Substitutions in a minibinder directed at dihydroneopterin aldolase

The surface covered by the binder on dihydroneopterin aldolase from Methanopyrus kandleri comprised helical segments, short stretches of strand and their adjoining loops. Every structure and binding outcome described here came from computational prediction rather than measurement.

The target sequence was: MKYFKRLSDRERAIFEAGITLGAIYHQFCGTPVSPGTAEEVAKCIERAALLQPCVIDARVEVDVSSEDTDNYGGYTEVSGRNLRVTIVTRCGEWEAVGKLEFIEELNYPLMWVEEIRRVEQ

The starting design, a 64-residue helical minibinder, was: QVSREIVEAFIRVARRAIEENKDRSGREARRIRERITRLMQRFLRRNGFNFSREEVYRLLRDPQ

Modelled complex:
């Protein structure tokens, strides 16, 4: 594919992991969520991630408790503080594991590539 | 951009959030619905659906 010919499969797996994490963050933060809907919201985000190039696995958690809401029935927004994502991309024989998680010591929703591995076919 | 299927799933989630709070006082229930409507309008715009606040409000009320 001409648009990716300058990247190895390893480099492309890393790129697709990063852009997918960024896309998830920017598209879904701000959506309404409650403790009763959190699992469904997480599954929707997983399905959206799996539509991205090279994504072969997506695990999403949205951590909402009734104490996290500013109303009596309890809803809040998907945010960097309550969203946890693990995605796996594969290009050729290479996989990348990307993570999004709020890191308390940084006070920041960090995105990073946690693992790059060669897989046998 | 997300697929139409995913957008429809989030509409259902927003409707459920409104339903979970329908038994609150009238003022509280209205406030929650208005906030969810604003959040969903923003989400839909990010995904290429440029609905007015009123159109989103009707969309979230109608279970279709």
């Amino acid at each position: 594919m001409k648009y990716f010919k300058r990247l190895s499969d390893r480099e492309r797996a890393i790129f697709e992991a990063g852009i997918t994490l960024g896309a998830i963050y920017h598209q879904f933060c701000g959506t309404p969520v409650s403790p009763g809907t959190a699992e469904e919201v997480a599954k929707c985000i997983e399905r959206a991630a799996l539509l991205q190039p090279c994504v072969i696995d997506a695990r999403v958690e949205v951590d909402v408790s009734s104490e996290d809401t500013d109303n009596y029935g309890g809803y809040t927004e998907v945010s960097g503080r309550n969203l946890r994502v693990t995605i796996v991309t594969r290009c050729g024989e290479w996989e990348a594991v990307g993570k999004l998680e709020f890191i308390e010591e940084l006070n920041y929703p960090l995105m990073w590539v946690e693992e790059i591995r060669r897989v046998e076919q | 951009q997300v697929s139409r299927e995913i957008v429809e799933a989030f509409i259902r989630v927003a409707r459920r959030a409104i339903e979970e709070n329908k038994d609150r006082s009238g003022r509280e229930a209205r406030r929650i619905r208005e906030r969810i409507t604003r959040l969903m309008q923003r989400f839909l715009r990010r995904n290429g659906f440029n609905f007015s606040r009123e159109e989103v409000y009707r969309l979230l009320r109608d279970p279709q």

Each mutant was made from, and compared with, the best design so far, called the reference. All substitutions were in the binder.

Mutant F10Y/L39N behaved in prediction as a binder roughly equivalent to the starting design. It added a hydroxyl in the first helix and replaced a leucine with a polar amide in the second. Neither design could be placed reliably on the target, so contacts could not be compared, and the reference stood.

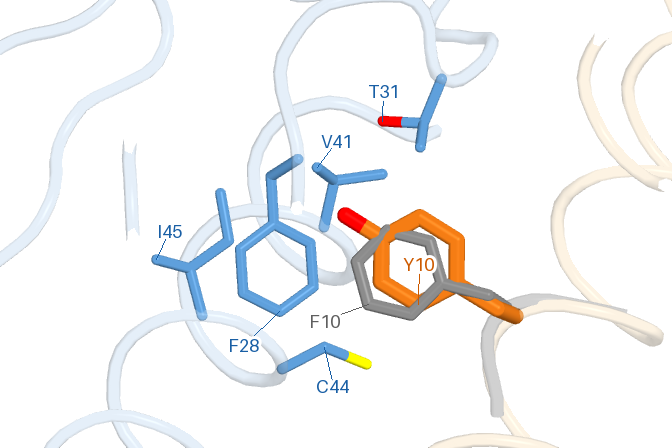
F10Y is shown with the old side chain in gray, the new one in orange, and target residues F28, T31, V41, C44 and I45 in blue. In every panel, a dashed line is a polar contact in that particular model; some don't hold up in repeat predictions, and the text doesn't count them.

The modelled interface after I6M/M40I was less stable, and the pair was discarded. Both positions stayed hydrophobic, exchanging branched and unbranched side chains, but no dependable pose was available to explain the decline.

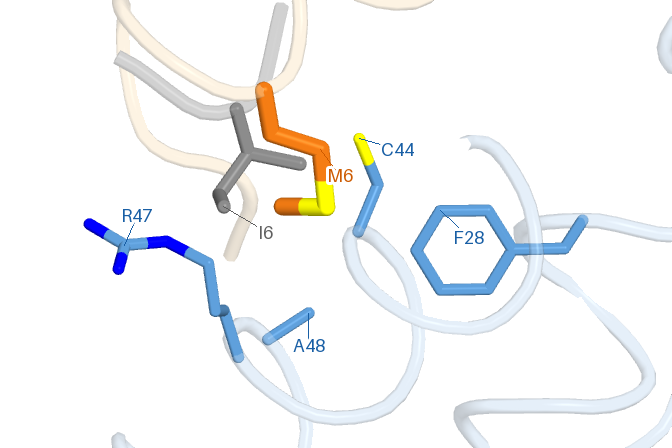
I6M is shown with target residues F28, C44, R47 and A48.

What R24H produced was essentially unaltered predicted binding. Replacing this loop arginine with a shorter, mostly neutral histidine left the binder's placement uncertain, and the substitution was not kept.

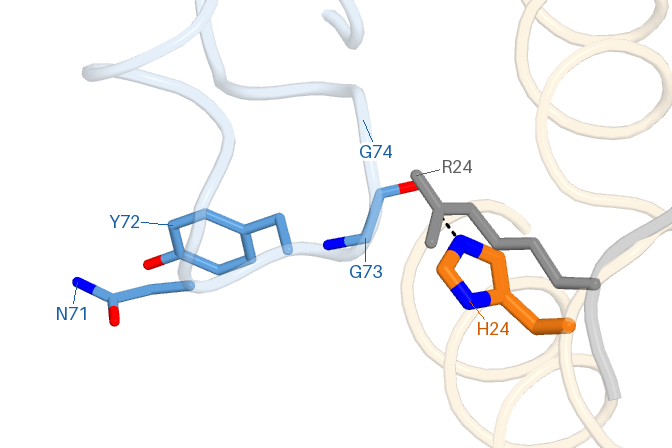
R24H is shown with target residues N71, Y72, G73 and G74.

Modelling suggested that, upon F10N/A17Q, the binder lost affinity for the target. Two nonpolar side chains on the first helix became amides, possibly removing useful hydrophobic surface, although no reliable contacts supported this reading. The starting design remained the reference.

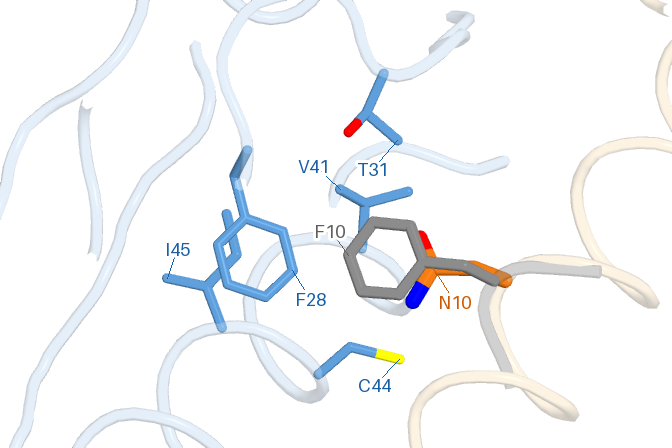
F10N is shown with target residues F28, T31, V41, C44 and I45.

R16N/F43S was predicted to leave the interaction much as it was, and was not adopted. It removed a charge from the first helix and an aromatic ring from the second. Since neither design had a defined binding mode, this said little about the value of those residues in a formed interface.

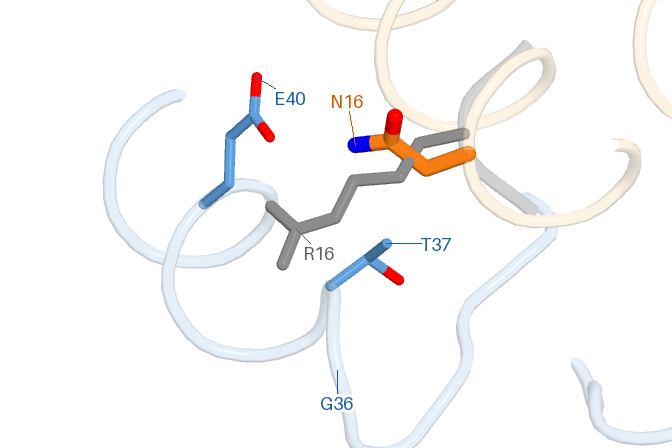
R16N is shown with target residues G36, T37 and E40.

For A29Q, predicted binding improved relative to the reference. The binder could now be placed on the target, yet Q29, in its second helix, made no persistent contact there. Contacts therefore did not explain the gain, which may have been indirect. This mutant became the reference.

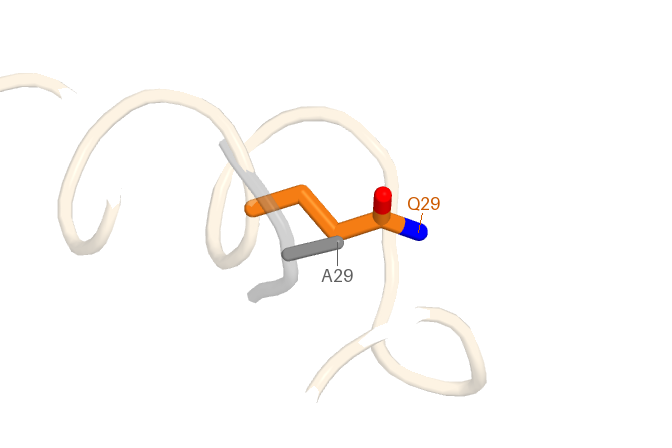
A29Q is shown with no target residue near enough to be drawn.

Mutant V13D/R16Q behaved in the models as a compromised binder and was rejected. In the reference's first helix, V13 lay against target T37, E40 and V41, while R16 touched target T37 and formed a salt bridge with E40. The mutant had no settled pose. Placing a carboxylate near E40 while removing its positive partner probably created repulsion, but the two effects were not separated.

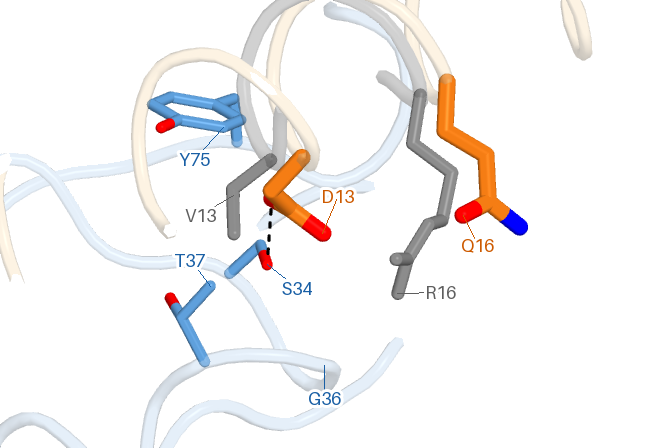
V13D/R16Q is shown, the old binder superimposed on the new pose, with target residues S34, G36, T37 and Y75.

The predicted interface after F10M/R35H was far more stable. Binder M10 met the same target residues as the phenylalanine had: F28, T31, V41 and C44. In the second helix, H35 preserved the arginine's contacts with target Y72 and Y75, including the hydrogen bond to Y75, but lost the salt bridge to E77. Binder I32 also lost contact with target G73. The contacts alone did not account for so large a gain; flexible methionine may have fitted its hydrophobic site better, or compact histidine may have suited the tyrosines. Both were carried forward.

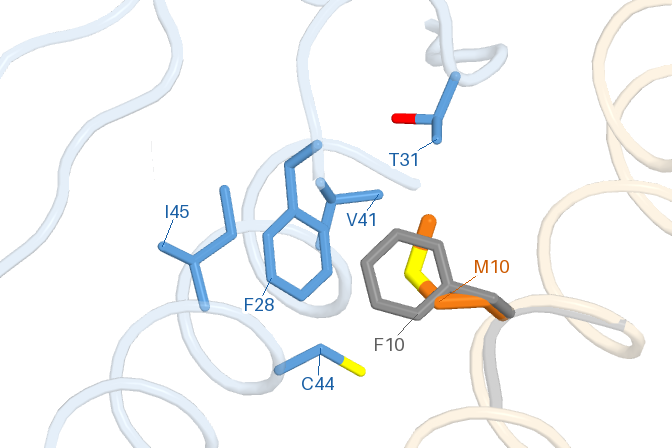
F10M is shown with target residues F28, T31, V41, C44 and I45.

H35Y/L39T produced much weaker predicted binding, and the reference was retained. Binder H35 had engaged target Y72 and Y75, and L39, a helical turn away, had rested on target P32 and E77. After the substitutions, no reliable placement remained. Tyrosine may have crowded the target's rings, while threonine, shorter than leucine and less favorable in a helix, may have left P32 poorly covered.

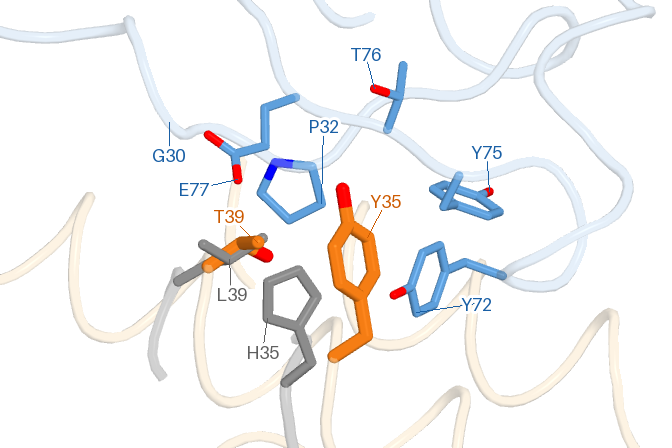
H35Y/L39T is shown with target residues G30, P32, Y72, Y75, T76 and E77.

Modelling indicated that F43M/N47L cost the binder affinity, so neither second-helix substitution was kept. Binder F43 had sat against target F28 and T31, whereas methionine only grazed Q27 and T31. Binder L47 still touched target Q27, but its side chain could not form the asparagine's hydrogen bond. The first helix was also affected: I6 lost target R47, and M10 lost target F28 and V41. This suggested that the original pair helped to seat both helices.

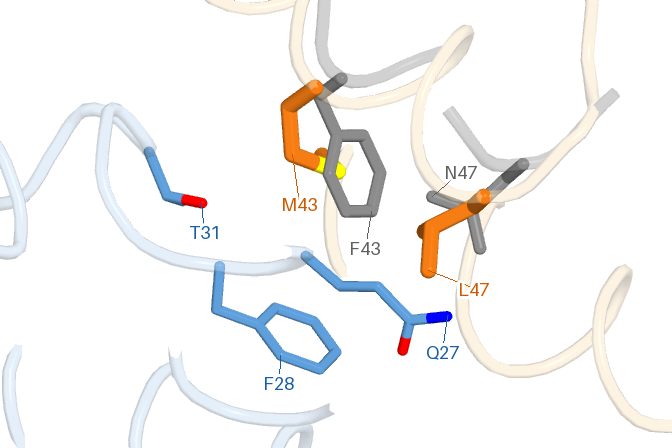
F43M/N47L is shown with target residues Q27, F28 and T31.

N21V was predicted to weaken the interaction and was set aside. Binder N21, late in the first helix, had hydrogen-bonded to the backbone of target G73; valine, lacking a polar group, merely brushed G73 and G74. Elsewhere, binder Q1 gained a backbone hydrogen bond to target Q27, and binder V2 and I32 gained contacts with target Q27 and G73, respectively. These apparently did not compensate, as binder F43 also parted from target F28, and binder R46 lost its hydrogen bond to the target's H26 backbone.

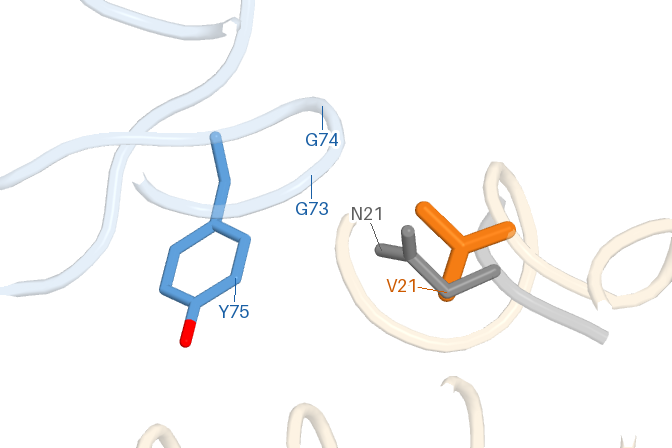
N21V is shown with target residues G73, G74 and Y75.

For V13I/A17I, computed binding improved greatly over the reference. Binder I13 retained the valine's contacts with target T37, E40 and V41. One turn further along the first helix, A17 had scarcely reached target Y75, whereas I17 nestled against P32, V33, S34 and Y75. Binder R46 also gained a hydrogen bond to the target's Q27 backbone. Filling unused space at position 17 was a plausible explanation, although neither substitution was tested alone. The pair entered the reference.

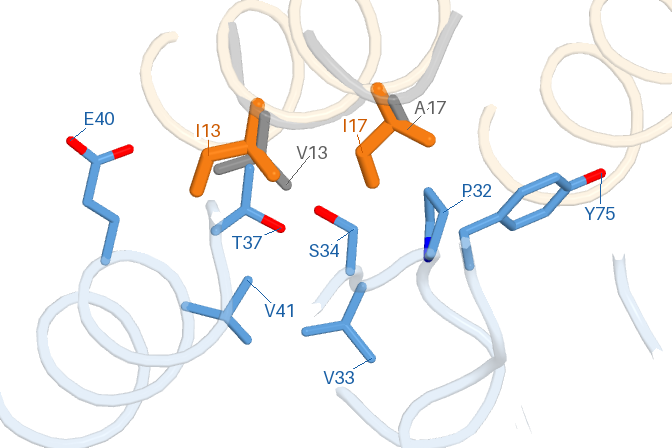
V13I/A17I is shown with target residues P32, V33, S34, T37, E40, V41 and Y75.

Mutant E5D/R33A behaved in prediction much like the reference and did not replace it. Neither position, in the first and second helices respectively, contacted the target consistently before or after, which probably explained the tolerance. Binder R24 and R46 lost hydrogen bonds to the backbone of target G73 and Q27, respectively, while binder N21 gained contact with target G73, and binder R31 with target N71 and Y72.

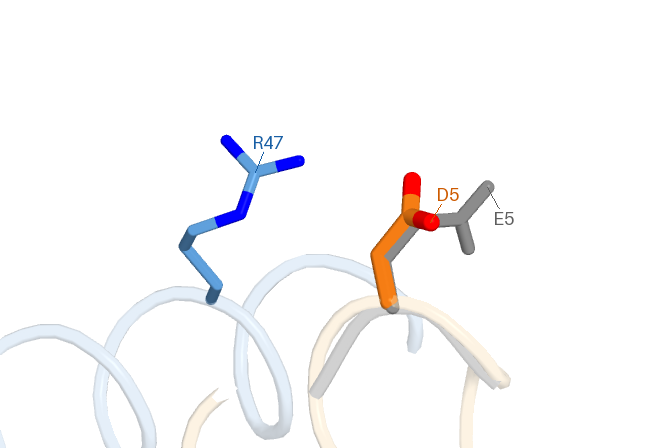
E5D is shown with target residue R47.

The modelled interface after I13K/I17W was far less stable, and the isoleucines were retained. Binder I13 had covered target T37, E40 and V41, and I17 the patch between target P32 and Y75, but the mutant had no trustworthy pose. Tryptophan may have been too bulky, and burying a lysine near V41 may have cost more than pairing with E40 could repay.

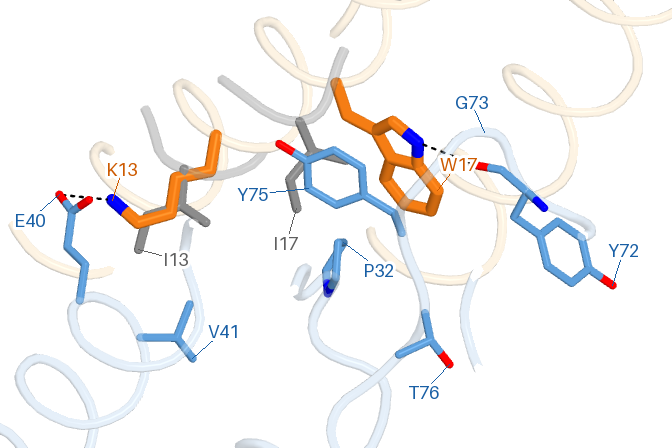
I13K/I17W is shown with target residues P32, E40, V41, Y72, G73, Y75 and T76.

What Q1G/R53Y produced was little change in expected binding, and it was not carried forward. At the binder's N terminus, glutamine had skimmed target Q52, and glycine made only glancing contacts with Q27, A48, L51 and Q52. Position 53, in the third helix, had no lasting target contact in either form. Binder I6 lost target F28, and binder R46 and N47 lost hydrogen bonds to target Q27, suggesting that these contacts were dispensable here.

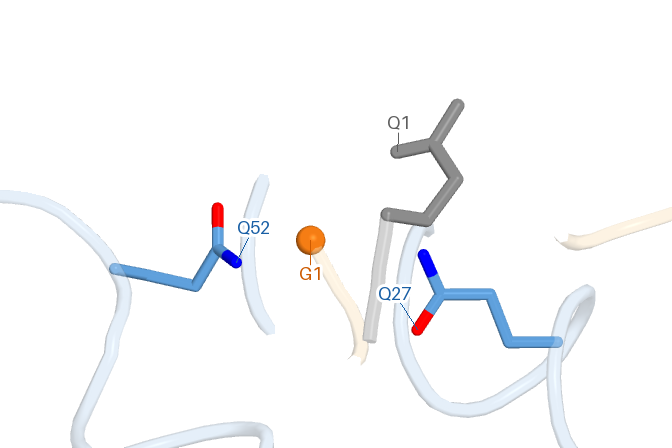
Q1G is shown with target residues Q27 and Q52.

The best design overall was F10M/V13I/A17I/A29Q/R35H, which had a confidently modelled interface and was predicted to bind far better than the starting design.

Its sequence was: QVSREIVEAMIRIARRIIEENKDRSGREQRRIREHITRLMQRFLRRNGFNFSREEVYRLLRDPQ

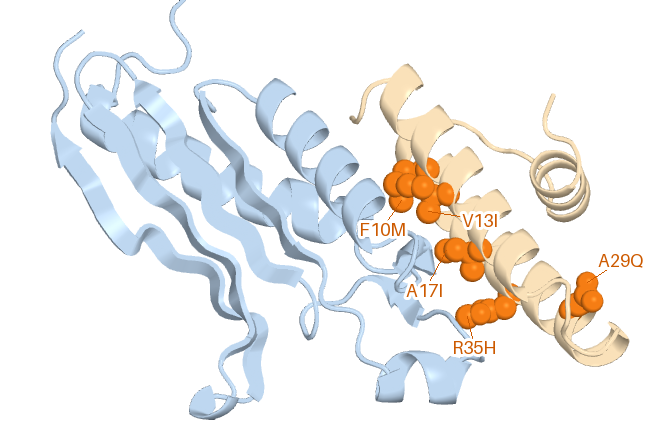
The final complex is shown with the target in pale blue, the binder in pale orange, and side chains differing from the start as orange spheres.

Taken together, the predictions favored a row of medium-sized hydrophobic side chains on the binder's first helix: I6 and M10 around target F28, I13 against target V41, and I17 between target P32 and Y75. On the second helix, they favored H35 beside target Y72 and Y75, aliphatic I32, I36, L39 and M40 over target Y75 and P32, and aromatic F43 against target F28 and T31. Binder Q29 was favored without a steady contact of its own. Most of these preferences rested on paired substitutions or on the final model.

Polar side chains completed the favored interface. Binder R16 and R42 formed salt bridges with target E40 and E77, respectively, binder E20 and N47 hydrogen-bonded to target S34 and Q27, and binder R24 and R46 bonded to the target backbone. Asparagine was preferred to valine at binder position 21, although it made no steady contact in the final model. The predictions argued against combinations that put charge at binder position 13, large aromatic rings at 17 or 35, or a small polar residue at 39 in the formed interface, and against trading hydrogen-bonding side chains at its edge for hydrophobic ones.